Biochemist: The target is a nuclear transport factor 2 family protein from Micrococcales.

Target sequence: MLDSDLIARVAALEAKEEVRATIAHYNTIADEMKALDHLMDMFTDDAVVYSSSGKLAGRVAIEKFFRRAFDGGTEFNQHYVTNQVVDILPNGFARHRAYFVALQGSQGESKIILGQYDDRLVRTNQGWKFSSKVHAILGVTTPEAGWAHGFAETSPE

Starting minibinder: MIKIEKDDDILYADVEDDDDDEDEELKIGGVGIRKLSDNELLLRLINFELNQIAEVRVRFEDDEWKIVSYTGPDLSGLKLEIPAKL

Co-folded model of the target and the binder:
């Protein structure tokens, strides 16, 4: 009984760490903008991504979205994930919530994107995969404009 | 046209820019949604090309969603469809 309780607690901690590592791996692959097939392997066949512009249901829609992003002219792309909360759920599911900051660069111009993740994952024999991913954008700015006034005043006149 | 949708507990936006507008309206590429209450949303309308965000607070009153405050670029002609029950 005591040994089985310890085993269960360790398994739960390991599952949380595995989920966090999955998110880190996802962002590493996505930021490199090269290995689309590896990125797609991180999603279930019926996964749904809720982007700021629409719902992407299934692998075809998700792959088209990332291919467009990879070919979109971004030359520097790095996502930093913080404030992670991982909940291990019954039946091999997990929920991951976090903030992110993305630094993007193109044509000598710098962009800062602030957002949040709210993800659902399922454990498979190949590791954790996304069953749904909410990609919420809270702000877009530049280093020059900053964020001292929030984001609703980023427009130059 | 911006259409707010709901899957279970997830609010999201479908952003369509193919409405009949030859207008010089802002090109909204994305929408951030924050639920403030059962009858009030904060929408962040994002133009990624110009790094512009407009914040639009909407409240459900008298069987319709109404804009109750607005900060940012002028979005004249903005069309919002929001489910009456969130």
């Amino acid at each position: 009984m005591l040994d089985s309780d310890l085993i269960a607690r360790v398994a739960a901690l390991e599952a949380k760490e595995e989920v966090r590592a999955t998110i880190a791996h996802y962002n590493t692959i996505a930021d490199e903008m090269k290995a689309l097939d590896h990125l797609m392997d991180m999603f279930t066949d019926d996964a749904v991504v809720y982007s700021s512009s629409g719902k992407l249901a299934g692998r075809v829609a998700i792959e088209k979205f990332f291919r467009r992003a990879f070919d979109g002219g971004t030359e520097f792309n790095q996502h930093y994930v913080t404030n992670q909360v991982v909940d291990i759920l019954p039946n091999g599911f997990a929920r991951h919530r976090a903030y992110f900051v993305a630094l993007q660069g193109s044509q000598g111009e710098s962009k800062i994107i602030l957002g949040q993740y709210d993800d659902r994952l399922v454990r498979t024999n190949q590791g954790w995969k996304f069953s749904s991913k909410v990609h919420a954008i809270l702000g877009v700015t530049t280093p020059e404009a900053g964020w001292a006034h929030g984001f609703a005043e980023t427009s130059p006149e | 046209m911006i259409k707010i949708e709901k899957d279970d507990d997830i609010l999201y936006a479908d952003v369509e820019d193919d409405d009949d507008d030859e207008d010089e309206e802002l090109k909204i590429g994305g929408v951030g949604i924050r639920k403030l209450s059962d009858n009030e949303l904060l929408l962040r309308l994002i133009n990624f090309e110009l790094n512009q965000i407009a914040e639009v607070r909407v409240r459900f009153e008298d069987d319709e969603w109404k804009i109750v405050s607005y900060t940012g670029p002028d979005l004249s002609g903005l069309k919002l469809e929001i489910p009456a029950k969130l």

Structural biologist: All the structures and outcomes we discuss are computed predictions, not measurements.

Biochemist: What happens with I10V, Y12N and A13G in the binder?

Structural biologist: That variant comes out far behind the start in the prediction. Originally, I10 and Y12 lie against target Y50, and A13 makes a backbone hydrogen bond with target G54. Trimming this strand may remove that support, but the variant cannot be placed reliably. The start remains the working design.

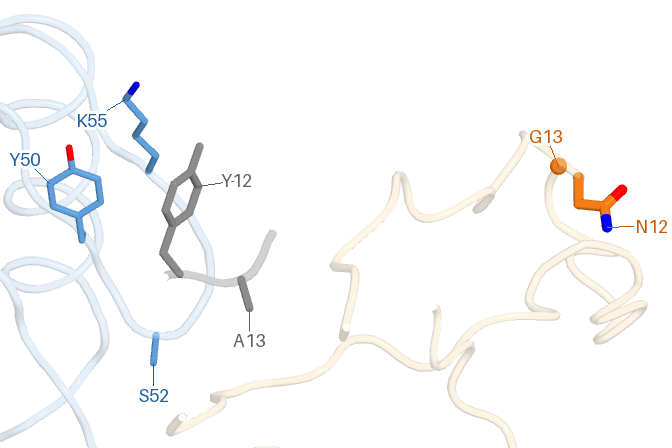
A13G and Y12N, overlaid on the earlier pose near target Y50, S52 and K55, with old side chains gray, new ones orange and target residues blue. Dashes in these pictures mark polar contacts in a single prediction; the text counts only contacts that most of the models share.

Biochemist: And R44I, Q52V and T71D?

Structural biologist: Predicted affinity rises, and this becomes the working design. I44 trades arginine's hydrogen bond to target L138 for packing against G139, V52 gains contact with target V140, and position 71 leaves target A152. The binder shifts, losing backbone bonds to target S53 and G54 while its I33 pairs with target I137. The nonpolar contact and new pairing may both help, though no single change can be credited.

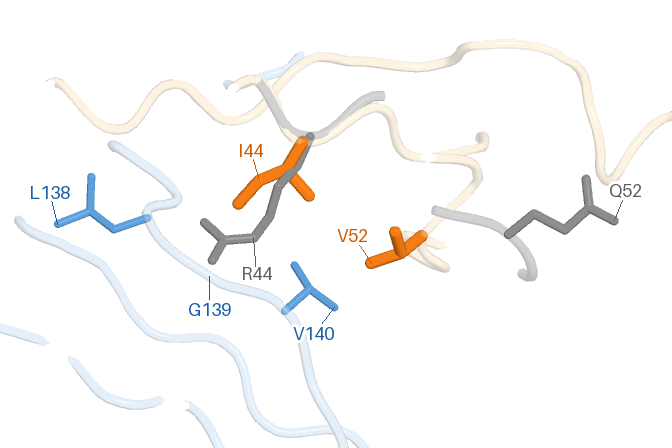
R44I and Q52V near target L138, G139 and V140, with the old binder overlaid on the new pose.

Biochemist: What about E24D, G32A and R34E?

Structural biologist: Predicted affinity falls sharply. R34 hydrogen-bonds to target L138's backbone and rests against L138 and F151, whereas glutamate finds no lasting contact. A32 gains packing against target I137, but neighbouring I33 loses its backbone bond there.

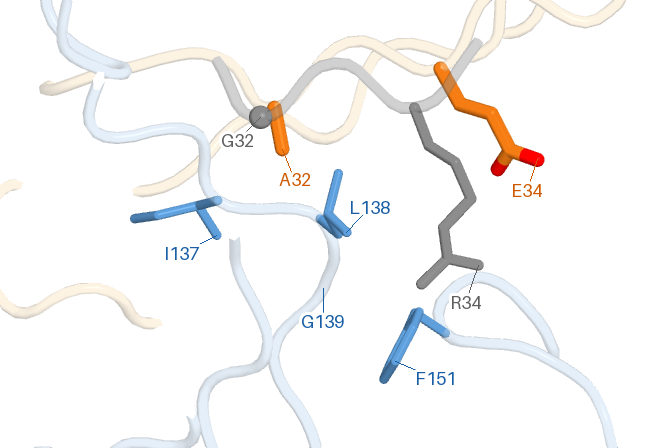
R34E and G32A beside target I137, L138 and F151.

Biochemist: How do Y12K, E49Q and E55S fare?

Structural biologist: They come out behind in the prediction. K12 still meets target Y50, but the pose shifts and binder D7 loses its hydrogen bond to Y50 and salt bridge to target K55. Losing the aromatic ring may unsettle that patch. Q49 keeps its backbone bond, and S55 only grazes the target.

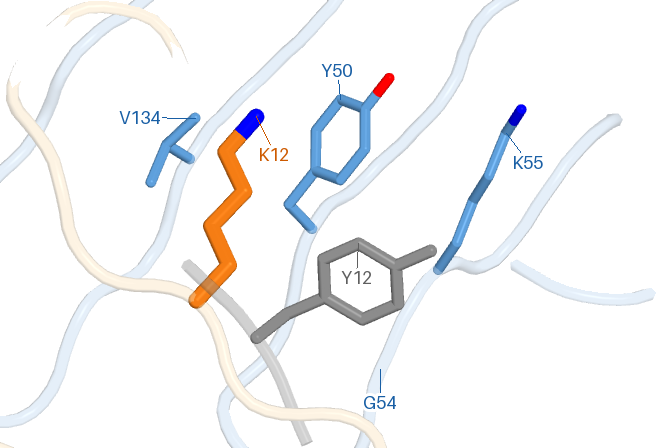
Y12K among target Y50, G54, K55 and V134.

Biochemist: What do V31F, L50A and R57Y do?

Structural biologist: Predicted affinity decreases. Positions 31 and 50 keep their backbone bonds to target S52 and K111 despite a shift in pose. Neutral tyrosine cannot replace R57's salt bridge with target E153, which may contribute.

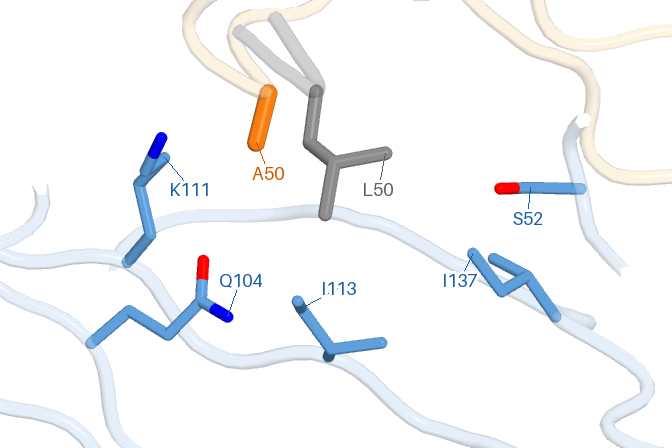
L50A near target K111, I113 and I137.

Biochemist: And I33V, V52Q and S69K?

Structural biologist: The prediction puts this variant far behind. The binder shifts, position 33 loses its backbone pairing with target I137, and polar Q52 gives up target V140. Binder E49 and L50 also lose their bonds to target K111, suggesting a loosened loop. K69 merely brushes target E153.

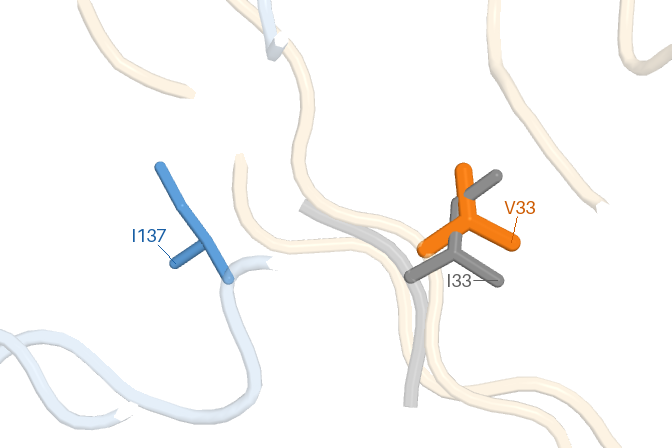
I33V beside target I137.

Biochemist: What about Y12R, E24D and I46T?

Structural biologist: Predicted affinity falls. R12 keeps target Y50 but loses tyrosine's contacts with G54 and K55. Binder D7 again loses its polar bonds, and a new salt bridge from binder D8 to target R95 apparently doesn't compensate. Positions 24 and 46 have little contact to lose.

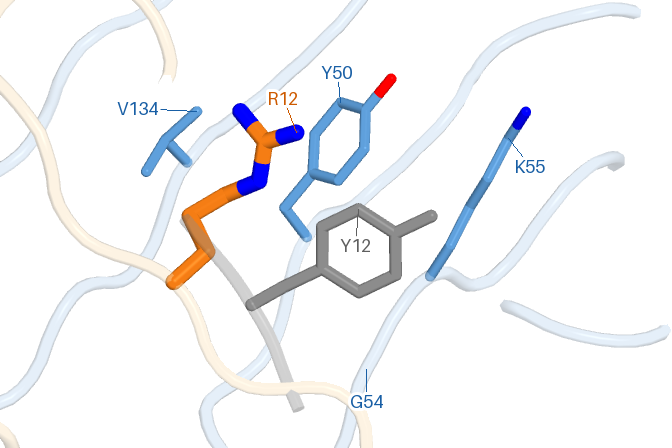
Y12R with target Y50, G54, K55 and V134.

Biochemist: How about I46L, E49R and E55V?

Structural biologist: This variant comes out ahead in the prediction and becomes the working design. L46 settles against target I137 and V140, which isoleucine only skims, so leucine's shape may fit this nonpolar patch better. R49 keeps the backbone bond to target K111 and adds a hydrogen bond to S106. V55 lies against target A152, E153 and T154, where glutamate has no stable contact and may be repelled by E153. Any of these could contribute.

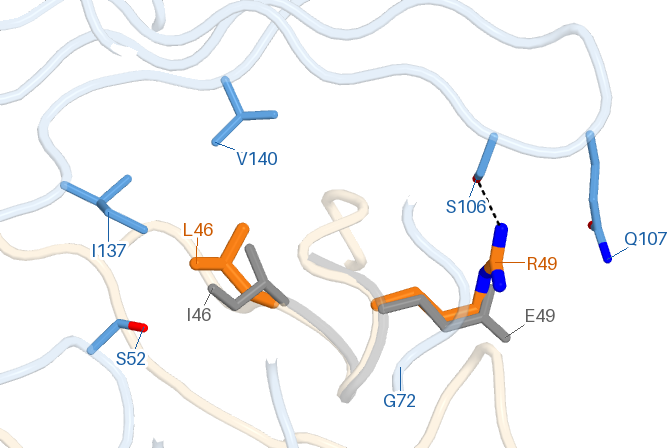
E49R and I46L near target S106, I137 and V140.

Biochemist: What follows from I10V, R34A and L50Q?

Structural biologist: A decrease in predicted affinity. V10 retains target Y50 and V134, but alanine removes R34's hydrogen bond, now to the backbone of target G150. Q50 keeps its backbone bond yet loses leucine's packing against target I137, plausibly because an amide suits that hydrocarbon surface less.

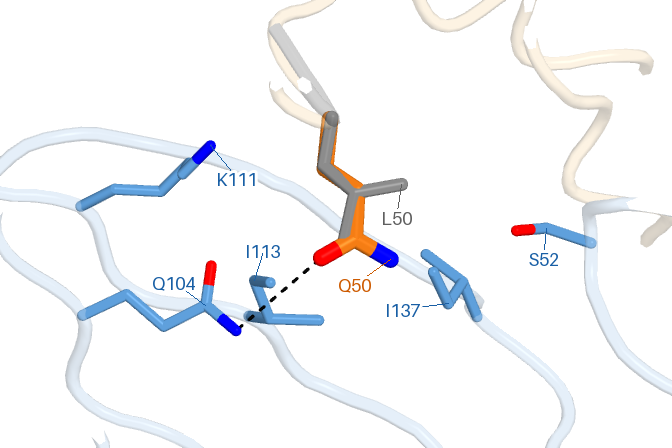
L50Q beside target K111, I113 and I137.

Biochemist: And A13S, G32A and V55F?

Structural biologist: They come out far behind in the prediction, without a dependable pose. All three enlarge residues at the interface, including V55 against target A152 to T154. Crowding is possible, but there are no new contacts to confirm it.

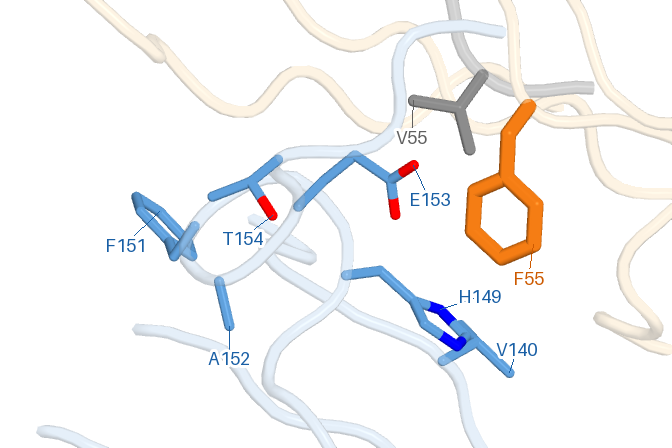
V55F near target A152, E153 and T154.

Biochemist: What happens with A13D, R34N and L50K?

Structural biologist: Predicted affinity falls steeply, and again the binder's placement is uncertain. The changes remove the arginine that bonds to target G150 and put charges where A13 skims target S52 to G54 and L50 meets target I137. Burying those charges could be costly.

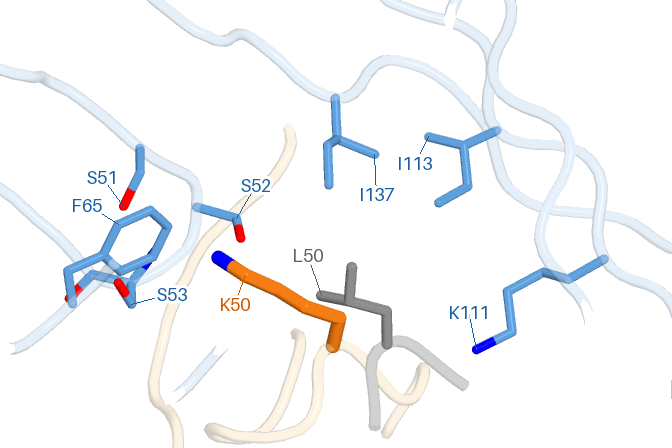
L50K overlaid on the earlier pose, near target F65, K111, I113 and I137.

Biochemist: What about G30Y, I33Q and D71M?

Structural biologist: Predicted affinity decreases greatly. In a shifted pose, Y30 gains packing against target S52, S53 and F65, and Q33 preserves the backbone pairing. M71 still touches target T154 but lacks aspartate's hydrogen bonds to it, a loss that may outweigh the added packing.

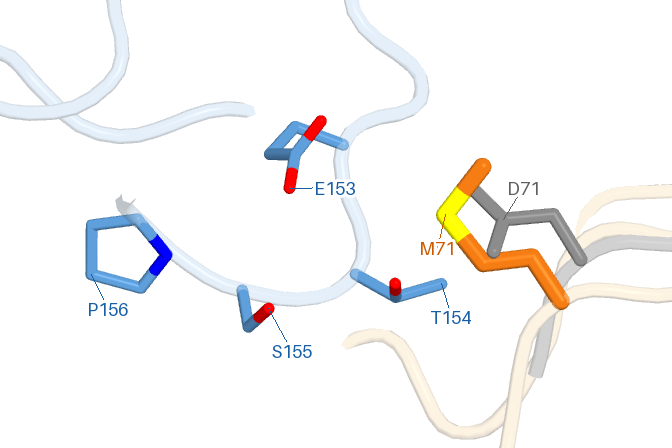
D71M beside target E153, T154 and S155.

Biochemist: And D7E, R34F and D71N?

Structural biologist: That variant lands far behind in the prediction. E7 keeps the polar bonds to target Y50 and K55 but stops packing against Y50. F34 exchanges a hydrogen bond for contact with target L138 and F151. N71 disengages from target T154, so removing the like charge near target E153 brings no evident rescue.

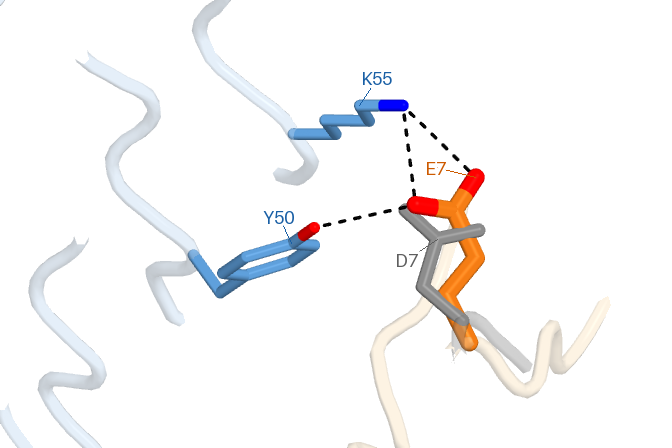
D7E with target Y50 and K55.

Biochemist: How do G29A, G32N and F48Y compare?

Structural biologist: Predicted affinity falls a long way. N32 adds a hydrogen bond to target I137's backbone, but binder positions 48, 52 and 71 lose their packing against target R68, V140 and T154, respectively. Every variant replacing G32 fares much worse, hinting at little room there, though none changes it alone.

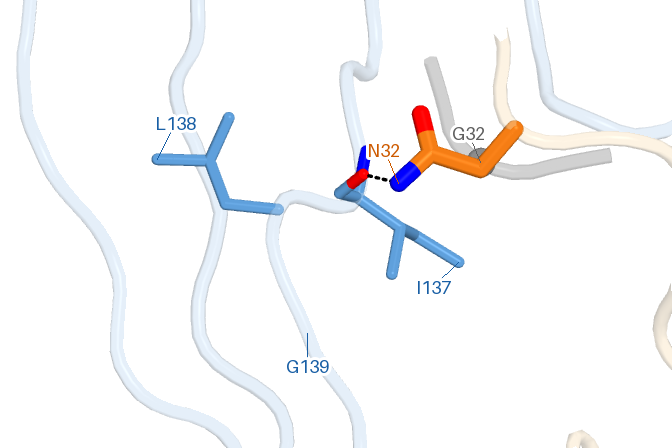
G32N alongside target I137, L138 and G139.

Biochemist: What do Y12H, V52I and A54L give?

Structural biologist: They come out behind in the prediction. I52 reaches beyond target V140 to A152, E153 and T154, while binder L42 and D71 lose packing on that stretch, perhaps displaced. H12 also lacks tyrosine's contact with target G54, and position 54 stays marginal.

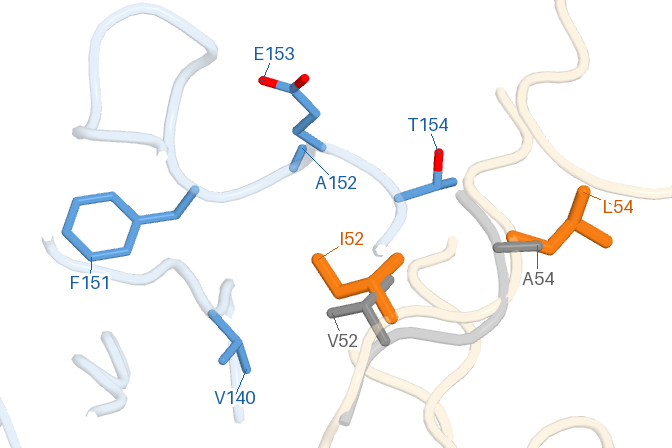
V52I and A54L near target V140, A152, E153 and T154.

Biochemist: And I10L, Y12I and A54P?

Structural biologist: Predicted affinity decreases sharply. L10 loses target Y50, and I12 loses target G54 and K55, although binder A13 regains its backbone bond to G54. Proline, lacking a backbone NH, may also disturb the binder's fifth strand.

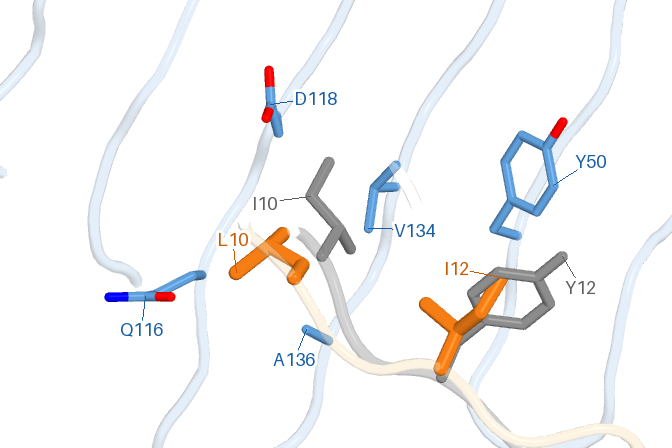
I10L and Y12I near target Y50 and V134, with the old binder overlaid on the new pose.

Biochemist: What about I10E, L42M and F48Y?

Structural biologist: Predicted affinity falls. M42 and Y48 retain their contacts with target A152 and R68. E10 loses target Y50 and brings a negative charge close to target D118, making it the likeliest cause.

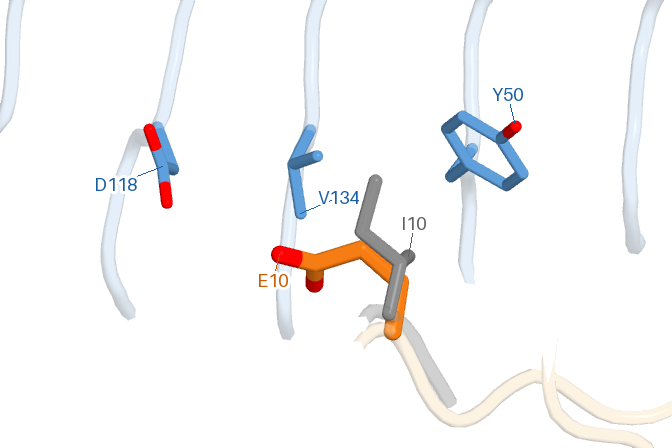
I10E among target Y50, D118 and V134.

Biochemist: Which design is best overall?

Structural biologist: The one carrying R44I, I46L, E49R, Q52V, E55V and T71D. It comes out far ahead of the start in the prediction, with a confidently modelled interface.

Its sequence: MIKIEKDDDILYADVEDDDDDEDEELKIGGVGIRKLSDNELLLILLNFRLNVIAVVRVRFEDDEWKIVSYDGPDLSGLKLEIPAKL

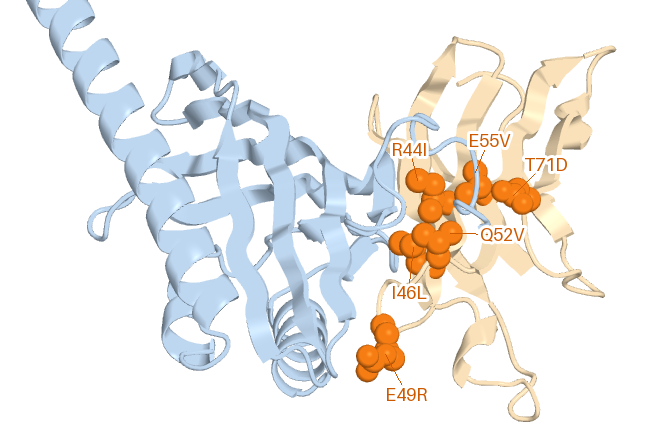
The final complex, with the target pale blue, the binder pale orange and side chains differing from the start as orange spheres.

Biochemist: So what does this target want from a binder?

Structural biologist: The predictions favor a strand whose positions 31 and 33 pair with the backbone of target S52 and I137, with glycine between them. They favor aliphatic side chains nearby: L46, L50 and V52 over target I137 and V140, and L42 and V55 against target A152. At target Y50, they prefer binder I10 and Y12. Polar contacts complete the interface: binder D7 with target Y50 and K55, R34 with target G150, D71 with target T154, and the loop around R49 with target S106 and K111.

They disfavor an acid near target D118, polar replacements at binder positions 50 and 52, and giving up binder Y12, G32, R34 or D71. Since the changes always come in groups, each preference is an inference.